A tyrosine at the end of a helix marks this site on the target, a bacterial RidA family protein, where two helices and their adjoining loops face a nanobody. All structures and binding outcomes here are computed predictions, not measurements.

Target: MPASPFPHIYNTDQAPKAIGPYSQAAAAGDLLFISGQLPIDPQTGEFASGGIEERSRQCLNNVTAIAQAAETDLSRAVKVNIYLTDMGNFERVNRVYAEYFAGEPPARLAIQVAGLPKNADIEIEAVISL

Starting nanobody: EVQLVESGGGLVEAGGSLRLSCVASGLAFFLISMAWFRQVPGQEREFVSHIYWNGDDTYYADSVKGRFTISRDNAKNAMYLQMNELKPDDTAVYYCAAIFAVRRDPGSPSGYAFWGQGTQVTVSS

A model of the two together, with the target as the first chain:
Amino acid sequence: MPASPFPHIYNTDQAPKAIGPYSQAAAAGDLLFISGQLPIDPQTGEFASGGIEERSRQCLNNVTAIAQAAETDLSRAVKVNIYLTDMGNFERVNRVYAEYFAGEPPARLAIQVAGLPKNADIEIEAVISL
Amino acid sequence: EVQLVESGGGLVEAGGSLRLSCVASGLAFFLISMAWFRQVPGQEREFVSHIYWNGDDTYYADSVKGRFTISRDNAKNAMYLQMNELKPDDTAVYYCAAIFAVRRDPGSPSGYAFWGQGTQVTVSS
């Protein structure tokens, strides 16, 4: 029996470093699981300045950079989860999101949560096919 | 805030060469795949070439294979199209286009989220 792949761990300096007991991404079989991305600019270590649009873009850029470290990209996304602290931001977030998933978008969840790490107002996670 | 700006078009005699540039701003260039399309007035945009975000995977329309070369320079946020052995049939407005995801045929204009304003290439006989 061939050995099953053990989870491969991926990381990149083009997304925020893990600051706790998690990896930026782990893969098992043909699926890559990307940890929730806060709107942190990996070059400055701070939240992207501006409005929710800039923070949404930063989350999605971080997801994309991690996918690229695993030699895949958003074109192979299977599921994307969006967590917001204020659902009133949804339409603005959705407009930015559409720029990253033109054409046939993946499955999606968008919900309001009571809070996010570091008092962020948005967090995005994804599952991507390798 | 996202801009793609083409340059390098002009008038050239058949058999000549031109190099087009597309400079991107307002987006993280190393995350995108990019393409060149061209359009003759009254016709649909025609796919010319595509370059994947990794810089290694390229695709060309049959009509330009062997004559055109696409490339990118992430340090300059730029994509290029080297056009050699130009023919009158290459006369068109050339557009650069970009996308973060490539789920669709790279030859379809509908799949690209960002577009430049175009640069005219005219090839005289």

Numbering runs sequentially along each chain, not by an antibody scheme. At the start, binder L31 in CDR1 rests on the target helix bearing N61, T64 and A65, while Y52 and W53 in CDR2 hydrogen-bond to target D73. From CDR3, F100 meets that tyrosine, target Y100, and R103 hydrogen-bonds to the target's loop backbone.

The first variant, A28L, R103K and F114N, is predicted to bind the target far worse than the starting design. Originally, binder A28 grazes target N61, R103 bonds to the backbone of target S75, A77 and E104, and F114 lies against target E99. The variant has no reliable pose, so the loss cannot be traced to any one substitution.

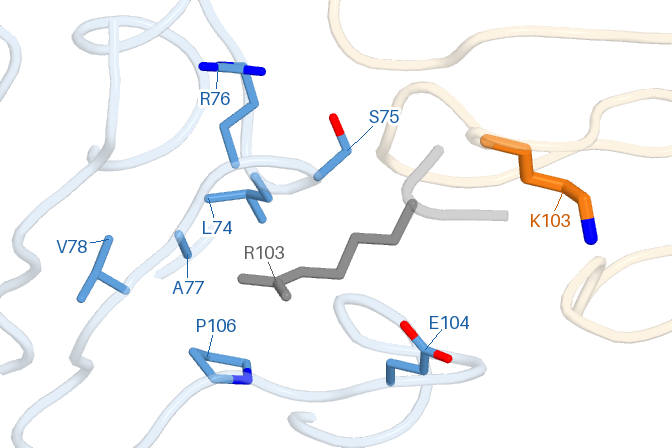
R103K laid onto the earlier design's pose, with the old side chain gray, the new one orange, and target residues including S75, A77 and E104 blue. Here and below, any dashes link polar atoms that lie close in one sampled model; the text follows the consensus of the predictions, so the two can differ.

Introducing F30S, R104K and G111E raises predicted binding. The small S30 gives up the phenylalanine's packing on target Q14, K104 turns a glancing contact with target E104 into a salt bridge, and E111 makes no lasting contact. Binder W53 also stops packing on target D73. No substitution can be credited alone, and all three carry forward in the best design so far.

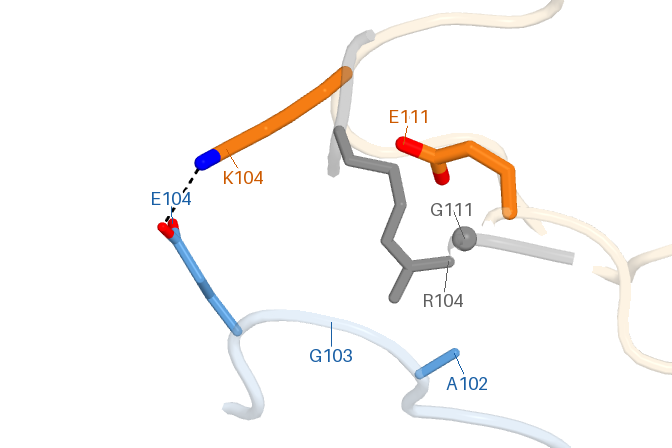
R104K and G111E beside target A102, G103 and E104.

Owing to W53F, R103K and F114V, the modelled complex weakens greatly, and no dependable pose remains. Phenylalanine lacks the ring NH that W53 offers target D73, lysine has fewer hydrogen-bond donors than arginine for the target backbone, and valine presents less surface to target E99. Any of these could contribute.

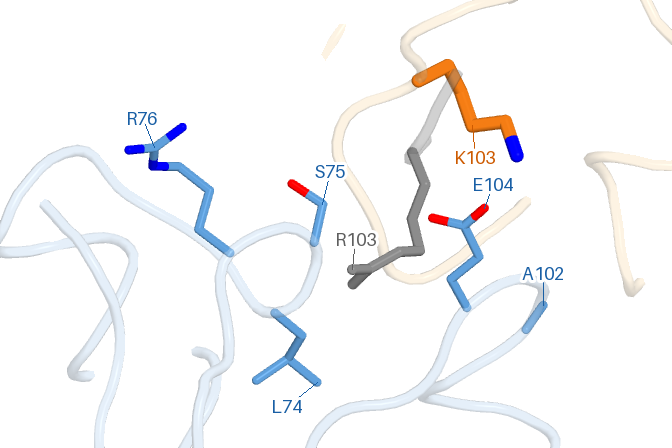
R103K laid onto the earlier design's pose, near target L74, S75 and E104.

After K104G, the binder shows about the same predicted affinity as the best design so far. Glycine loses both the packing and the salt bridge with target E104, which suggests that this charge pair contributes little. K104 stays.

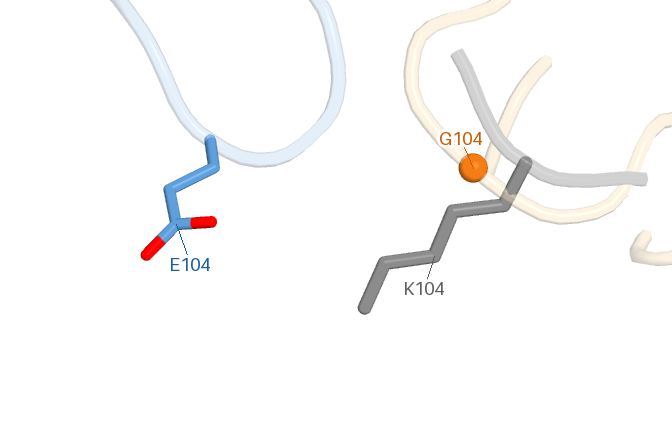
Binder K104G opposite target E104.

Computed binding by the L31Y and F114L variant trails far behind that of the best design so far. Binder L31 had fitted against target N61, T64 and A65, its backbone bonded to Q68. Tyrosine may be too bulky there, or leucine may poorly replace the flat ring against target E99. Without a trustworthy pose, neither idea can be checked.

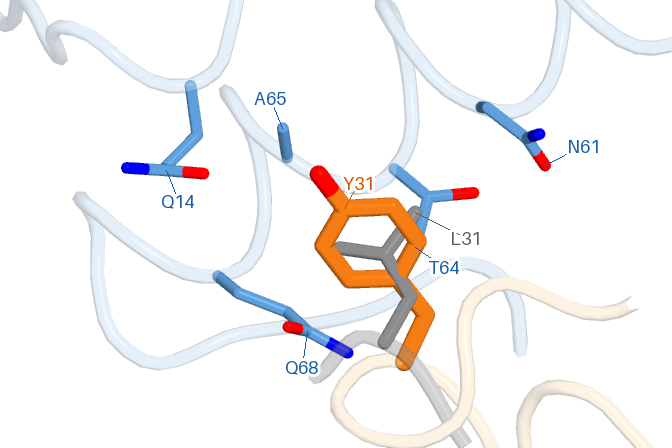
L31Y among target Q14, N61, T64, A65 and Q68.

If S30D, L31A and A101I go ahead, the best design so far is expected to remain the better binder by a wide margin. Aspartate brings a charge near target Q14 and Q68, alanine removes most of the leucine that covers the helix, and isoleucine adds bulk where binder A101 sits against target D73, L74 and S75. Lost packing and crowding are both plausible, but the variant cannot be placed with confidence.

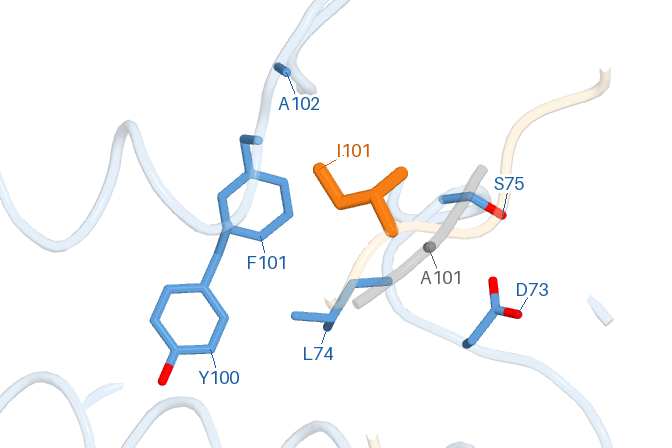
A101I near target D73, L74, S75 and F101.

The K104D variant is predicted to bind about as well as the best design so far. Reversing the charge removes the salt bridge to target E104, while binder W53 and A113 pick up packing on target D73 and E99, respectively. As with glycine, the position looks tolerant, and the substitution is not kept.

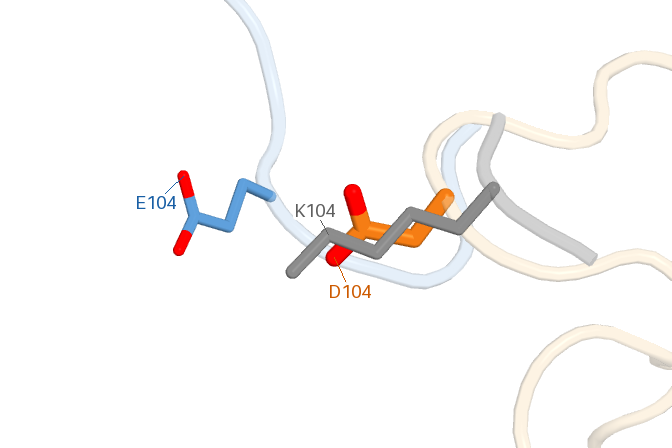
Binder K104D opposite target E104.

Introducing R103D and K104Y lowers predicted binding. Binder R103 had hydrogen-bonded to the backbone of target L74, S75 and E104, whereas the short aspartate only brushes S75 and cannot donate to backbone carbonyls. Y104 scarcely reaches target E104. Given the tolerance at binder position 104, losing the arginine is the likelier cause.

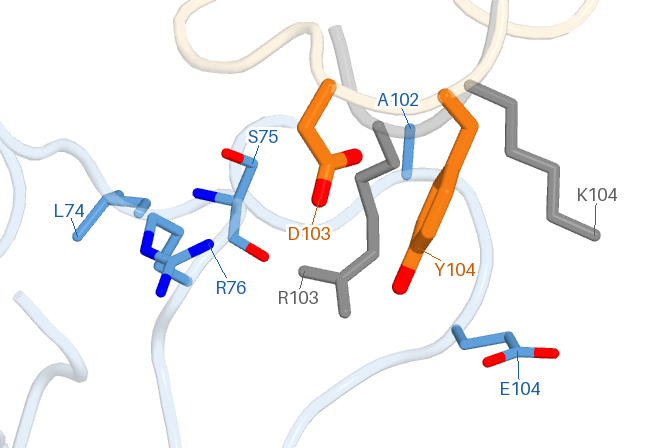
R103D and K104Y with target L74, S75, R76 and E104.

With A28T and A101R, the modelled complex weakens. The new residues do make contacts: T28 hydrogen-bonds to target N61, and R101 reaches target F101 and the backbone of E104. However, binder R103 loses its bond to target L74 and its packing on S75, gaining a salt bridge with E104 instead. The added arginine may be displacing the existing one.

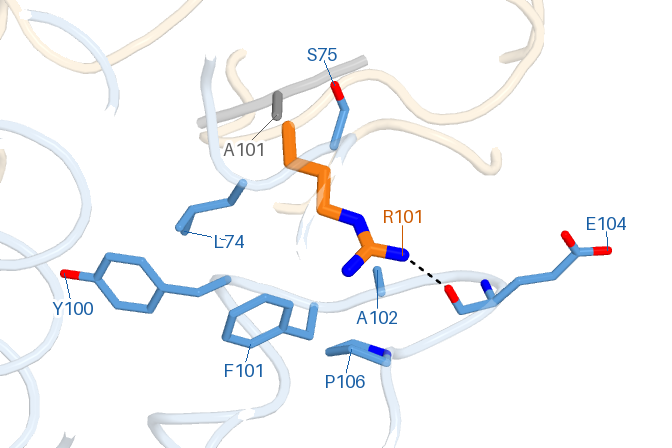
A101R with target L74, S75, F101 and E104.

After S33H, the binder shows a large predicted gain in affinity. The CDR1 serine had no stable contact, but histidine hydrogen-bonds to target D73 and S75, probably because its ring supplies both reach and polar nitrogens. Nearby, the backbone of binder V102 now bonds to target S75, W53 packs on D73 again, and binder A101 shifts from target D73 and S75 toward F101. This becomes the best design so far.

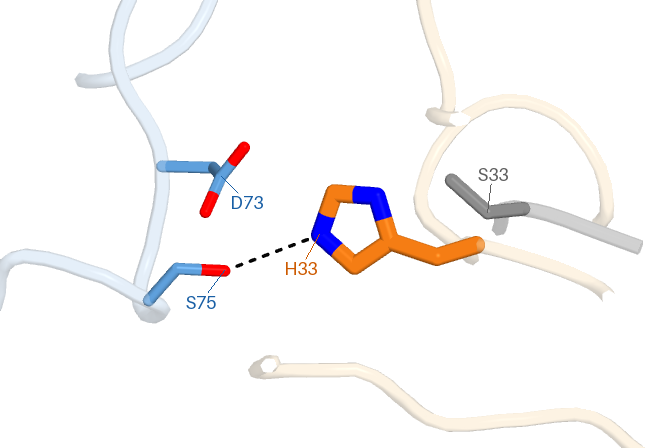
S33H facing target D73 and S75.

Predicted binding by the A28V and D56K variant surpasses that of the best design so far. V28 only grazes target N61, as alanine did, and CDR2 position 56 has no persistent target contact before or after. The contacts do not explain the gain. Both substitutions carry forward.

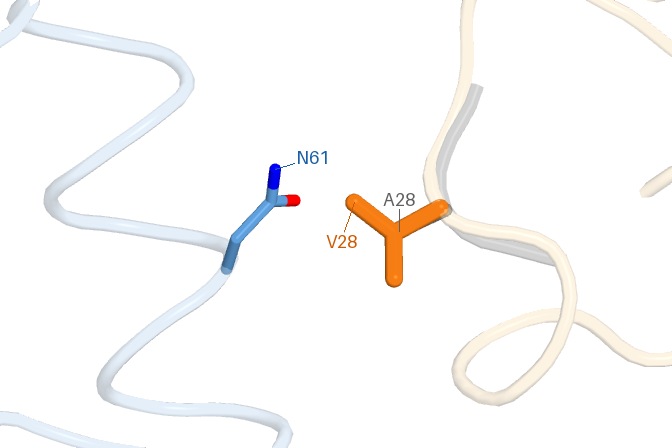
A28V beside target N61.

If F100V goes ahead, the best design so far remains much the better binder in the prediction. Valine still touches target Y100 and adds contacts with T64 and L74, while binder L31 gains a backbone bond to target Q68 and R103 packs on target F101. These extra contacts apparently cannot replace a broad aromatic ring against the target tyrosine.

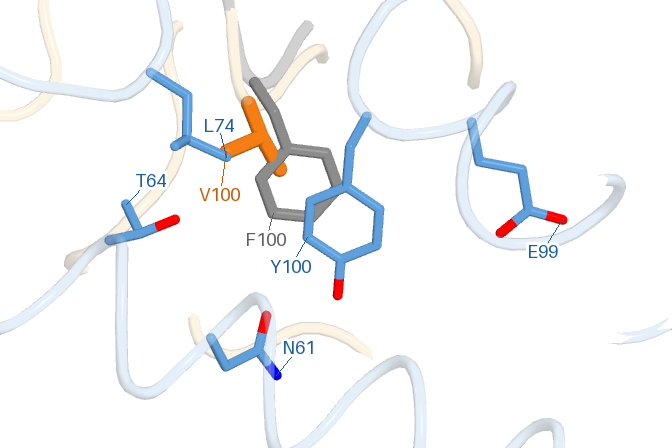
Binder F100V among target T64, L74, E99 and Y100.

The F100Y and P109T variant is expected to bind about as well as the best design so far. Tyrosine preserves the aromatic packing on target Y100, and binder position 109 makes no steady contact as either residue. Binder R103 adds packing on target F101. Neither substitution is adopted from this variant.

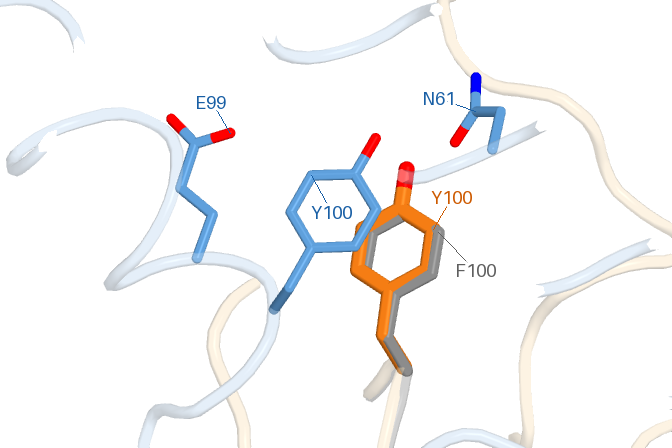
Binder F100Y with target N61, E99 and Y100.

Introducing W53T and F100R sharply lowers predicted binding and leaves no credible pose. Binder W53 had spread across target Q68, E71 and D73, a span threonine is too small to cover, and arginine replaces the ring on target Y100 with a flexible, charged chain. Both aromatic losses may matter, though their shares are unknown.

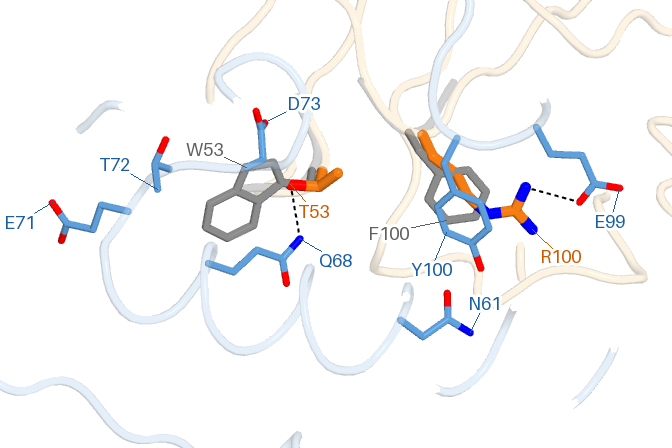
W53T and F100R with target Q68, E71, D73 and Y100.

Owing to I99A and F100Y, the modelled complex strengthens. Binder position 99 has no steady target contact either way, the new tyrosine packs on target Y100 as phenylalanine did, and binder R103 loses its packing on target G103. Since F100Y made little difference alongside P109T, the smaller A99 may help CDR3 settle, but it is not tested alone and the contacts offer no explanation. Both substitutions are kept.

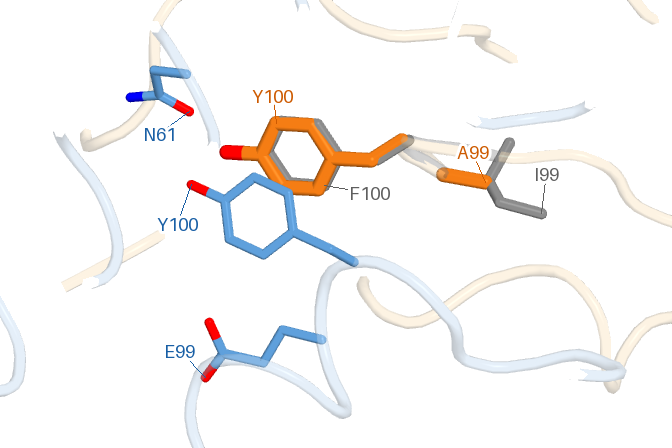
I99A and F100Y near target N61, E99 and Y100.

This last variant is the best design overall, carrying A28V, F30S, S33H, D56K, I99A, F100Y, R104K and G111E. Its interface is confidently modelled, and it is predicted to bind far better than the starting nanobody.

Final nanobody: EVQLVESGGGLVEAGGSLRLSCVASGLVFSLIHMAWFRQVPGQEREFVSHIYWNGKDTYYADSVKGRFTISRDNAKNAMYLQMNELKPDDTAVYYCAAAYAVRKDPGSPSEYAFWGQGTQVTVSS

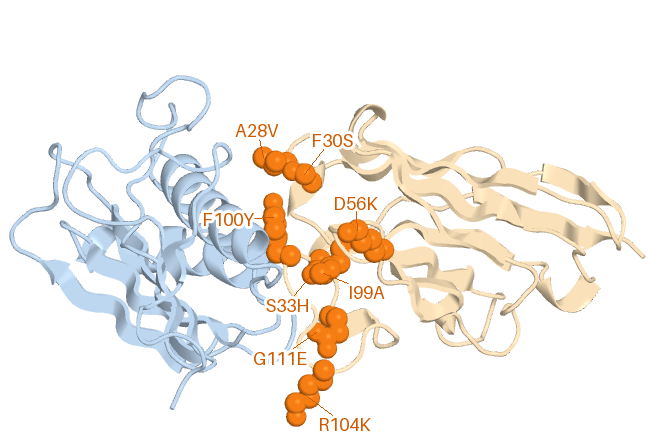
The whole final complex, with the target pale blue, the binder pale orange and side chains that differ from the start as orange spheres.

Against this target, the predictions favor histidine at binder position 33, bonding to target D73 and S75, and phenylalanine or tyrosine at binder position 100, lying against target Y100. Single substitutions support both the histidine and the need for a ring. Evidence from combined substitutions also favors keeping binder R103 to bond with the loop backbone, L31 on the helix, W53 over target Q68 to D73, F114 against target E99, and a small A101 beside target L74. Binder position 104 accepts lysine, glycine or aspartate, so its salt bridge appears optional. The changes to avoid are shrinking the aromatics at binder positions 53, 100 and 114, resizing L31, and replacing or crowding R103, even where a substitution brings new contacts.